# Mutating a minibinder against 2-iminobutanoate/2-iminopropanoate deaminase

The target was 2-iminobutanoate/2-iminopropanoate deaminase.

Target sequence: MKVFSRVTSNERLFMKKEAIYPDTGNKSSAPLSPGIKAGGFIFVSGQVPVDPKTGEIVEGGIEQQTLQTIENISEILEAAGSSLDKVVKCTVFLTDISEFSRMNEVYSSFFCNVPPARSTIEVSKLAIDIKVEIEAVALVD

Starting binder sequence: MLVFELVREGDDRYYVIRQYIGDDDRLELIAEYRIKPSNLSPEERAAAREEIAAIVEMNRELMERERRARRR

Predicted structure:
Amino acid sequence: MKVFSRVTSNERLFMKKEAIYPDTGNKSSAPLSPGIKAGGFIFVSGQVPVDPKTGEIVEGGIEQQTLQTIENISEILEAAGSSLDKVVKCTVFLTDISEFSRMNEVYSSFFCNVPPARSTIEVSKLAIDIKVEIEAVALVD
Amino acid sequence: MLVFELVREGDDRYYVIRQYIGDDDRLELIAEYRIKPSNLSPEERAAAREEIAAIVEMNRELMERERRARRR
Repeated sequence: MKVFSRVTSNERLFMKKEAIYPDTGNKSSAPLSPGIKAGGFIFVSGQVPVDPKTGEIVEGGIEQQTLQTIENISEILEAAGSSLDKVVKCTVFLTDISEFSRMNEVYSSFFCNVPPARSTIEVSKLAIDIKVEIEAVALVD
Repeated sequence: MLVFELVREGDDRYYVIRQYIGDDDRLELIAEYRIKPSNLSPEERAAAREEIAAIVEMNRELMERERRARRR
């Protein structure tokens, strides 16, 4: 049997991935990275409306939760040398689609200039008891 | 229309919130809010989030009034 490919030094460089951790959080033992920088992009794990300083779900409704979730994305992007204005794709997960317009009022305030590509869907449950989770892909600065 | 910016000044972080009114061709800035959540207690951060949510709701109500006025 013949080995058909070898990763060249340039291909190994483009295939490398770098884990990104926000300044405010400790490294988790969970099998995920908050962010992954690879191939000119930063892939941000689904962020949840947890205050990273307390570890608690923020109080309030969809507006407060969307605000904290986007702030958590921003922290990861800044740690990677990027920013919210470099986001090209978001996926929004809601537990109640009737809250879409209220989520969107907060979301659109952050993403008003050439907004990212977006999917928004209702899911039956999220991993913790929250109203919203958002994952993102951004360009490296 | 609201536009949010997260601004870092030294060790401090601010939400800068700008509120605009008018048509797409002619937007007028009518309010600007600066809300600093950095180095706050958990209670103070929660209060800052409540303040921001109140601004969002106030803007929603303003936009609804603007839409009704334009239907005349």

All structures and binding effects here were computed, and none has been tested experimentally.

## Arginine 8 to serine

Introduced into the starting binder, arginine 8 to serine was a setback for predicted binding. Arg8, on the binder's first strand, had formed a salt bridge with the target's Glu78. Serine is short and uncharged, so losing that pairing was the likely cause, although the mutant could not be placed reliably on the target.

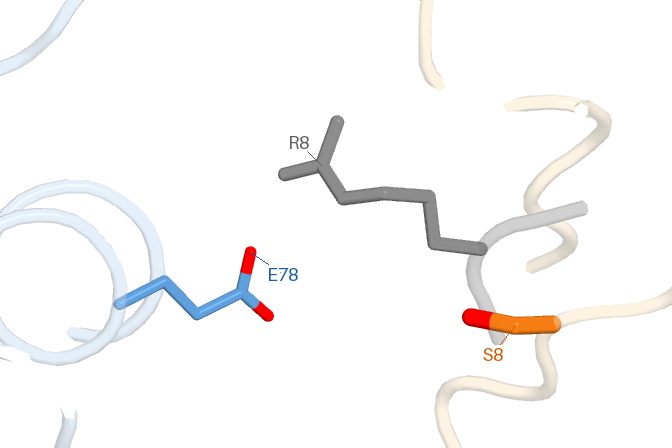
Arginine 8 to serine, overlaid on the earlier pose near target Glu78, with the old side chain gray, the new one orange and the target blue. The close-ups each come from a single predicted structure, whose polar contacts are dashed; the text goes by what most predictions agree on, which may be fewer bonds.

## Arginine 13 to leucine and arginine 49 to glutamine

The binder was changed by arginine 13 to leucine and arginine 49 to glutamine, and predicted binding suffered. On the second strand, Arg13 had paired with the target's Glu75 and Glu78. On the helix, Arg49 had bridged to target Asp51, rested against Val58 and Leu67, and hydrogen-bonded to Gln68. No dependable complex emerged, and the loss of either positive charge could have been responsible.

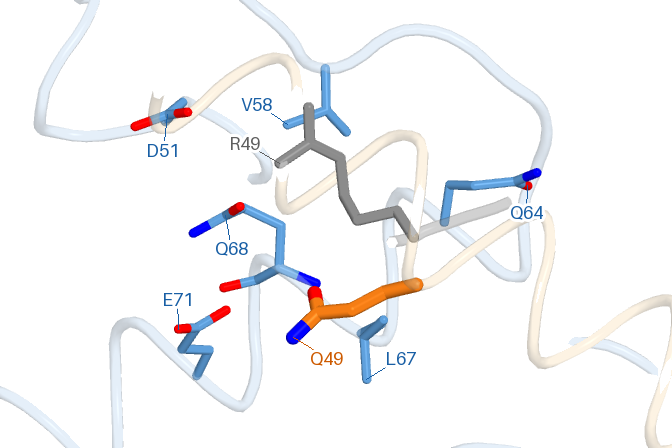
Arginine 49 to glutamine, overlaid on the earlier pose near target Asp51, Val58, Leu67 and Gln68.

## Leucine 2 to arginine and valine 3 to histidine

In a word, the prediction for leucine 2 to arginine with valine 3 to histidine was worse. Early in the first strand, Leu2 had grazed the target's Ser109, while Val3 lay against its Cys112. More polar side chains may have suited this spot poorly, but the mutant's position was too uncertain to tell.

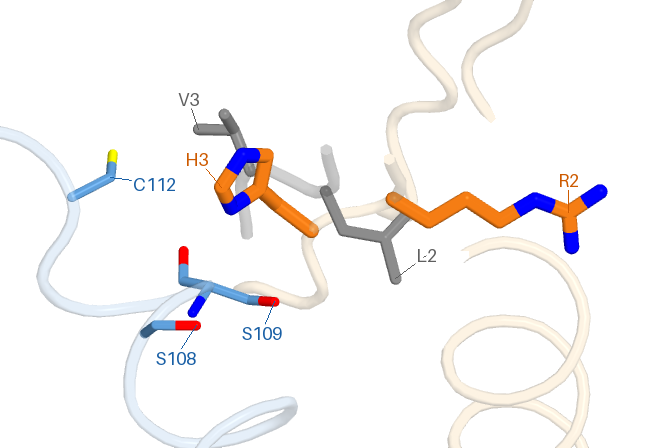
Leucine 2 to arginine and valine 3 to histidine, overlaid on the earlier pose near target Ser108, Ser109 and Cys112.

## Phenylalanine 4 to aspartate and arginine 49 to methionine

Next came phenylalanine 4 to aspartate and arginine 49 to methionine. Predicted affinity: worsened. The binder's Phe4 had nestled against target Leu67, Ser109 and Phe110, with a hydrogen bond joining its backbone to that of Ser109. Aspartate would bring a charge to this largely greasy patch, and methionine could not reproduce Arg49's salt bridge. Either might explain why no convincing binding mode appeared.

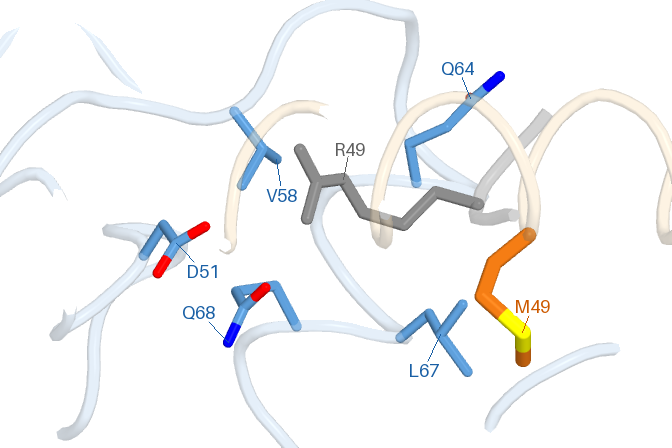
Arginine 49 to methionine, overlaid on the earlier pose near target Asp51, Val58, Leu67 and Gln68.

## Proline 37 to serine and proline 42 to alanine

Introduced together, proline 37 to serine and proline 42 to alanine were an improvement for predicted binding. In a binder loop, Pro37 had lacked a steady partner, whereas Ser37 brushed the target's Glu71. In the helix, Ala42 touched target Thr54 more lightly than proline had. Farther along, binder Arg60 gained a salt bridge to target Glu63 but also approached the like-charged Arg102.

Proline restricts the backbone, so the replacements may have let the binder settle differently, though neither could be credited alone. This mutant became the best design so far.

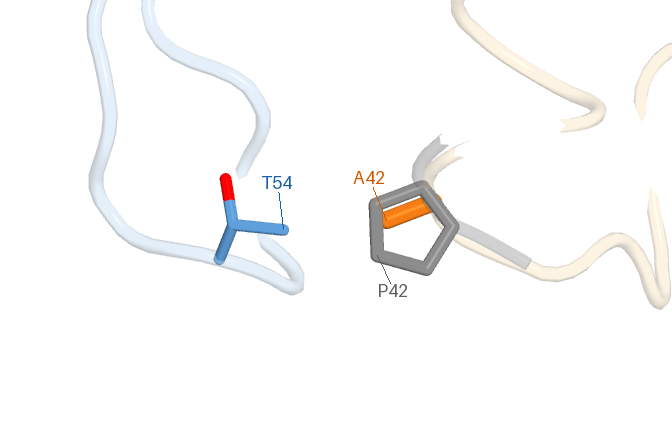
Proline 42 to alanine beside target Thr54.

## Arginine 8 to alanine

The updated binder was changed by arginine 8 to alanine, and a large impairment in predicted binding followed. Alanine could not maintain the salt bridge to target Glu78, and the mutant had no reliable placement. Together with the serine result, this suggested that the position needed a long, positively charged side chain.

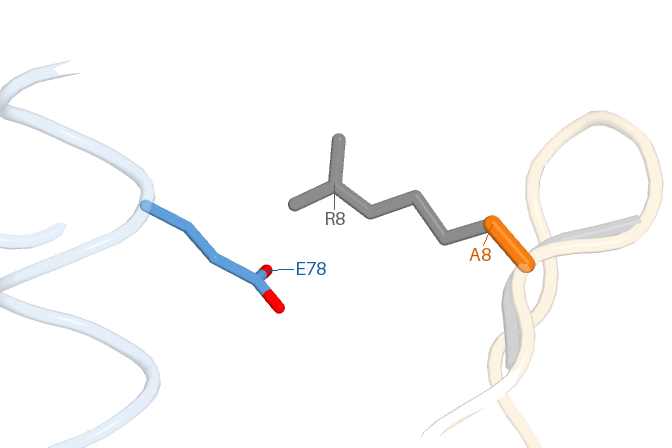
Arginine 8 to alanine, overlaid on the earlier pose near target Glu78.

## Alanine 42 to proline and arginine 49 to valine

Summed up briefly, alanine 42 to proline with arginine 49 to valine was predicted to be far worse. The first mutation put proline back where Ala42 had skimmed target Thr54. The second swapped Arg49's long reach to target Asp51 and Gln68 for a short, branched residue that helices tend to disfavor. The modeled complex was uncertain, and the two effects could not be separated.

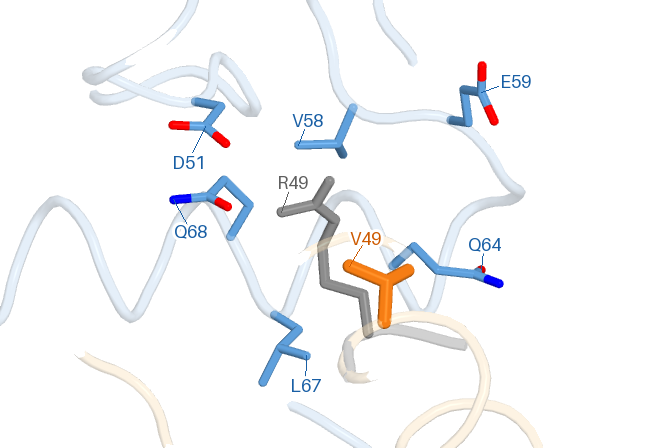
Arginine 49 to valine, overlaid on the earlier pose near target Asp51, Val58, Leu67 and Gln68.

## Tyrosine 15 to arginine and arginine 49 to methionine

With tyrosine 15 to arginine and arginine 49 to methionine, predicted affinity worsened sharply. On the binder's second strand, Tyr15 had lain against target Leu67 and Phe110 while hydrogen-bonding to Glu71. Arginine was probably a poor substitute for its ring on that nonpolar surface. However, the mutant also gave up Arg49's polar contacts, and it yielded no trustworthy arrangement to inspect.

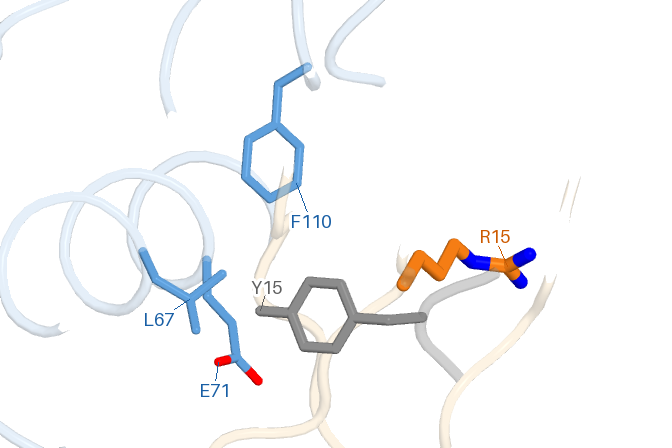
Tyrosine 15 to arginine, overlaid on the earlier pose near target Leu67, Glu71 and Phe110.

## Leucine 6 to tyrosine and arginine 60 to serine

In this binder, leucine 6 to tyrosine with arginine 60 to serine was a major setback for predicted binding. Leu6, on the first strand, had leaned on target Phe110. Arg60, on the helix, had paired with target Glu63 and Glu105 while lying against Arg102. Tyrosine may have crowded the interface and serine may have left a gap, but the mutant's geometry remained unresolved.

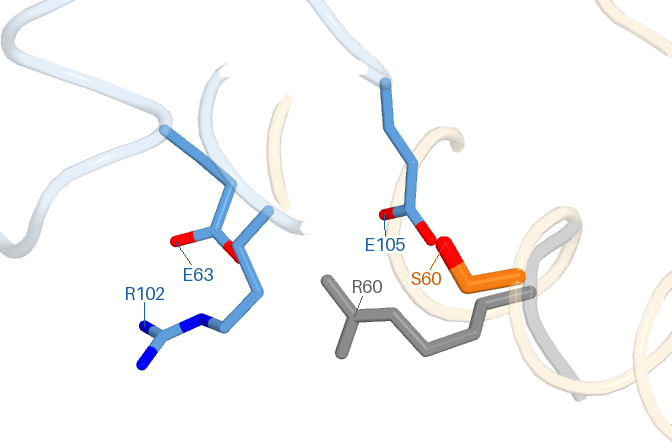
Arginine 60 to serine, overlaid on the earlier pose near target Glu63, Arg102 and Glu105.

## Arginine 60 to glutamate

The binder was changed by arginine 60 to glutamate alone. What followed was a severe impairment of predicted binding, with no credible bound arrangement. The reversal would put a negative charge near the target's Glu63 and Glu105, and their repulsion plausibly outweighed any attraction to its Arg102.

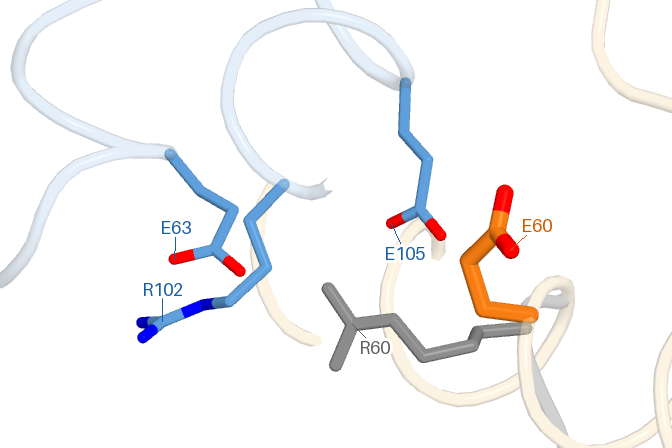
Arginine 60 to glutamate, overlaid on the earlier pose near target Glu63, Arg102 and Glu105.

## Phenylalanine 4 to isoleucine

If I had to sum up the prediction for phenylalanine 4 to isoleucine, it would be far better. Like phenylalanine, Ile4 sat against target Ser109 and Phe110 and made the backbone hydrogen bond to Ser109. Elsewhere, binder Leu6 gained contact with target Glu71, while binder Arg60 lost both its salt bridges and its unfavorable closeness to target Arg102.

These contacts did not readily explain so large a gain. Isoleucine branches close to the backbone and favors strands, so it may have steadied this one while staying hydrophobic. The mutation was carried forward.

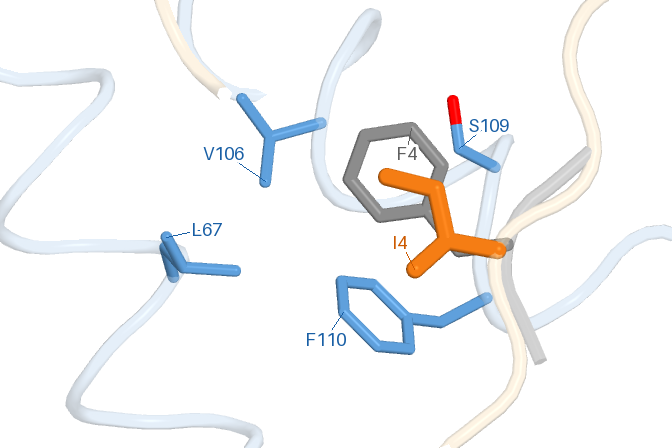
Phenylalanine 4 to isoleucine among target Leu67, Val106, Ser109 and Phe110.

## Arginine 49 to isoleucine

Next was arginine 49 to isoleucine. Predicted affinity: greatly worsened. Ile49 still touched the target's Gln64 and Leu67 but lost arginine's contact with Val58 and hydrogen bond to Gln68. Binder Arg45 also came away from target Lys53. A shorter, purely hydrophobic side chain apparently did only part of the job.

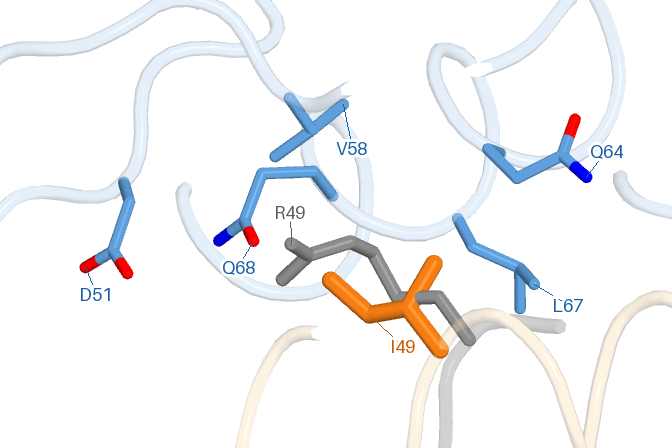
Arginine 49 to isoleucine among target Asp51, Val58, Gln64, Leu67 and Gln68.

## Leucine 2 to phenylalanine

Introduced into the best design so far, leucine 2 to phenylalanine was a large setback for predicted binding. The backbone of binder Leu2 had hydrogen-bonded to target Ser109, whereas Phe2 made only glancing contact there. The bulkier ring may have nudged the end of the strand out of position.

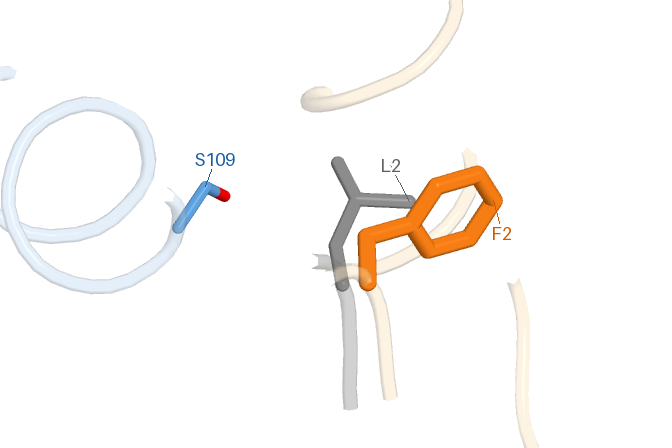
Leucine 2 to phenylalanine beside target Ser109.

## Aspartate 24 to proline and glutamate 50 to asparagine

The binder was changed by aspartate 24 to proline and glutamate 50 to asparagine, and predicted binding was enhanced. Loop position 24 had no lasting target contact before or after. On the helix, Asn50 kept glutamate's hydrogen bond to target Gln64, although neither it nor binder Arg49 now pressed against that residue.

The contacts offered no clear explanation. Proline may have stiffened the loop, or shedding negative charge may have helped near an acidic surface. Both mutations joined the best design so far.

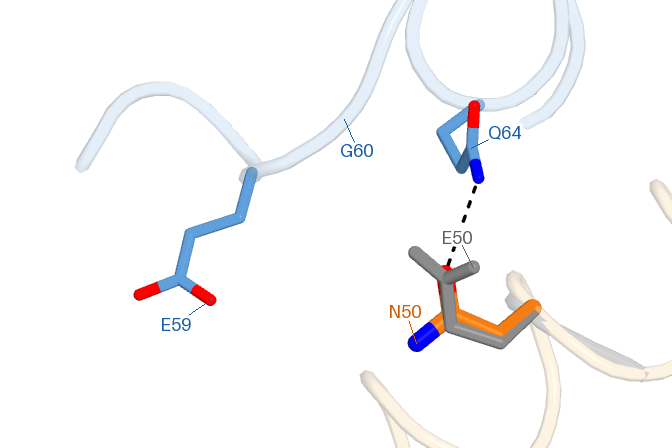
Glutamate 50 to asparagine near target Glu59, Gly60 and Gln64.

## Isoleucine 4 to serine and arginine 45 to alanine

The one-word prediction for isoleucine 4 to serine with arginine 45 to alanine was worse. Ser4 retained isoleucine's contacts and added a hydrogen bond to target Ser109, but binder Leu2 lost its own bond there. On the helix, Arg45 had bridged to target Asp51 and lain along Lys53, whereas Ala45 scarcely reached Asp51. The new hydrogen bond seemingly could not offset the combined losses.

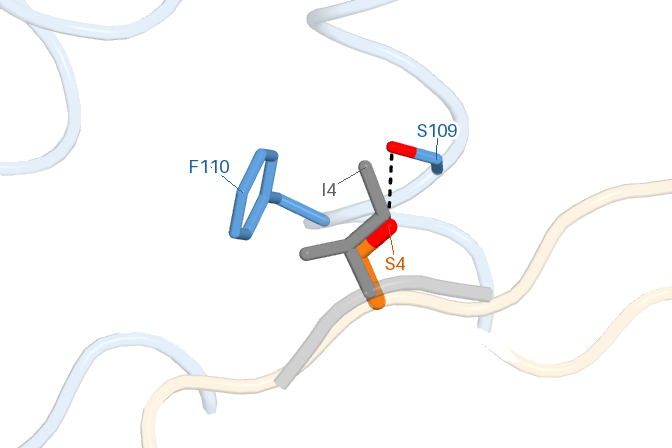
Isoleucine 4 to serine beside target Ser109 and Phe110.

## Arginine 45 to leucine and arginine 49 to histidine

With arginine 45 to leucine and arginine 49 to histidine, predicted affinity was roughly maintained. Both salt bridges to target Asp51 disappeared, but Leu45 rested against that residue, and His49 fitted against target Val58, Gln64, Leu67 and Gln68. Binder Ala46 also picked up target Glu59, while Leu2 lost its bond to target Ser109 and Tyr15 left target Leu67.

Close packing apparently could compensate for charge pairing here. With no clear gain, the mutations were not kept.

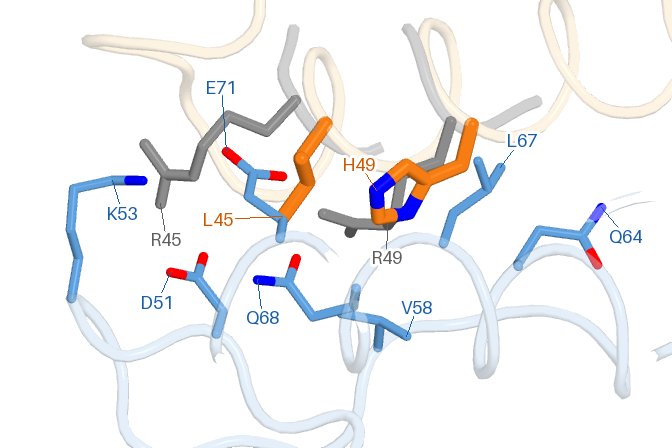
Arginine 45 to leucine and arginine 49 to histidine near target Asp51, Val58, Gln64, Leu67 and Gln68.

## Arginine 49 to histidine and isoleucine 52 to methionine

Introduced as a pair, arginine 49 to histidine and isoleucine 52 to methionine were a setback for predicted binding. His49 touched target Gln64, Leu67 and Gln68, but lacked arginine's polar bonds and this time missed Val58. Met52, a helical turn away, met target Leu67 as isoleucine had. Binder Arg45 shifted from target Lys53 toward Gln68 and Glu71, and Tyr15 again lost Leu67. Since histidine had been tolerated alongside Leu45, the cost may have come from methionine or from histidine's different neighbors.

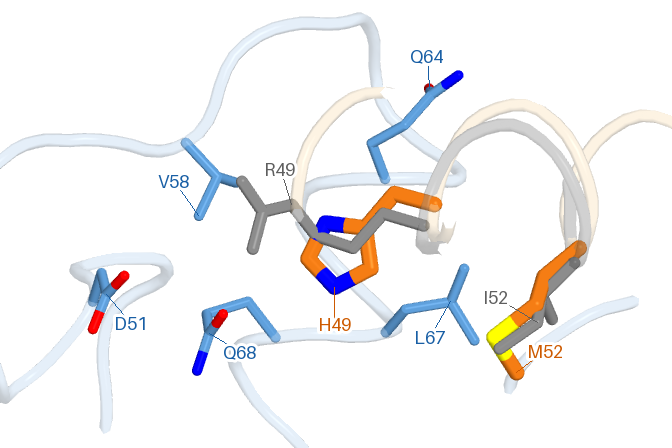
Arginine 49 to histidine and isoleucine 52 to methionine near target Asp51, Val58, Gln64, Leu67 and Gln68.

## Isoleucine 4 to valine and tyrosine 15 to phenylalanine

The binder was changed by isoleucine 4 to valine and tyrosine 15 to phenylalanine, and weaker predicted binding followed. Val4 kept the same partners as isoleucine. Phe15 touched target Leu67, Glu71 and Phe110 but had no hydroxyl to hydrogen-bond with Glu71. Binder Leu2 also lost its bond to target Ser109, and Leu6 its contact with Glu71. Either small trim could have loosened the fit.

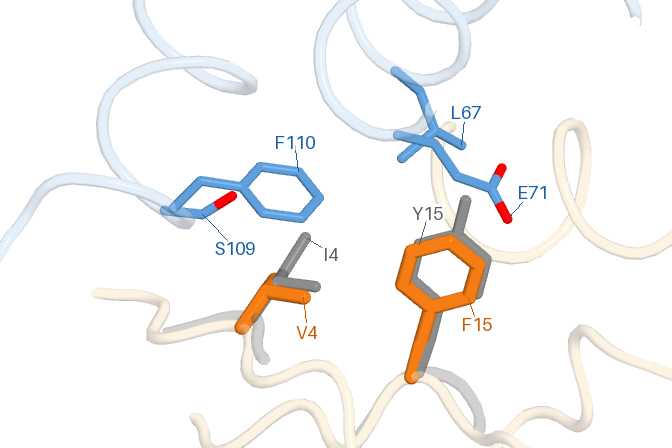
Isoleucine 4 to valine and tyrosine 15 to phenylalanine near target Leu67, Glu71, Ser109 and Phe110.

## The best design and what the predictions favor

The best design overall combined phenylalanine 4 to isoleucine, aspartate 24 to proline, proline 37 to serine, proline 42 to alanine and glutamate 50 to asparagine. Its predicted binding was far better than the starting binder's, and its interface was modeled with confidence.

Final sequence: MLVIELVREGDDRYYVIRQYIGDPDRLELIAEYRIKSSNLSAEERAAARNEIAAIVEMNRELMERERRARRR

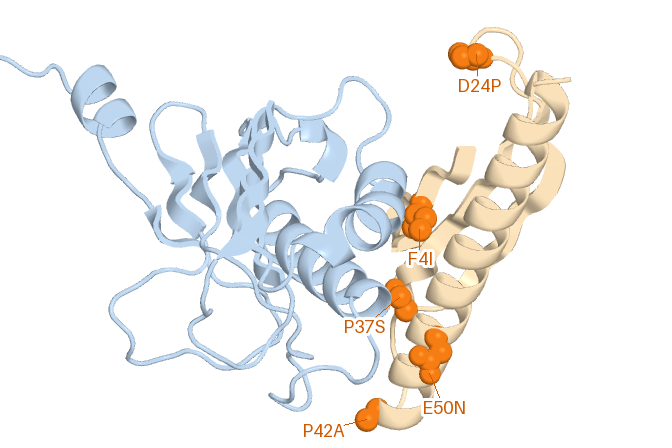
The whole final complex, with the target pale blue, the binder pale orange and side chains that differ from the start as orange spheres.

The predictions favor a hydrophobic center over the target's Leu67 and Phe110. On the binder's strands, that means isoleucine at position 4, with its backbone bonded to target Ser109, and Tyr15, which supplies both a ring and a hydrogen bond to target Glu71. Moderately sized nonpolar residues at positions 2, 3 and 6 surround them. On the binder's helix, Ile52, Ala53 and Val56 extend the packing, while Asn50 bonds to target Gln64.

Around that center, the predictions favor positive charge: binder Arg8 and Arg13 facing target Glu78 and Glu75, Arg45 and Arg49 facing target Asp51, and Arg60 beside target Glu105. Leucine 45 with histidine 49 was a roughly equal alternative, but every other mutant lacking Arg49 fared worse. The clearest things to avoid are a small, uncharged residue at position 8, phenylalanine at 2, isoleucine at 49 and a negative charge at 60.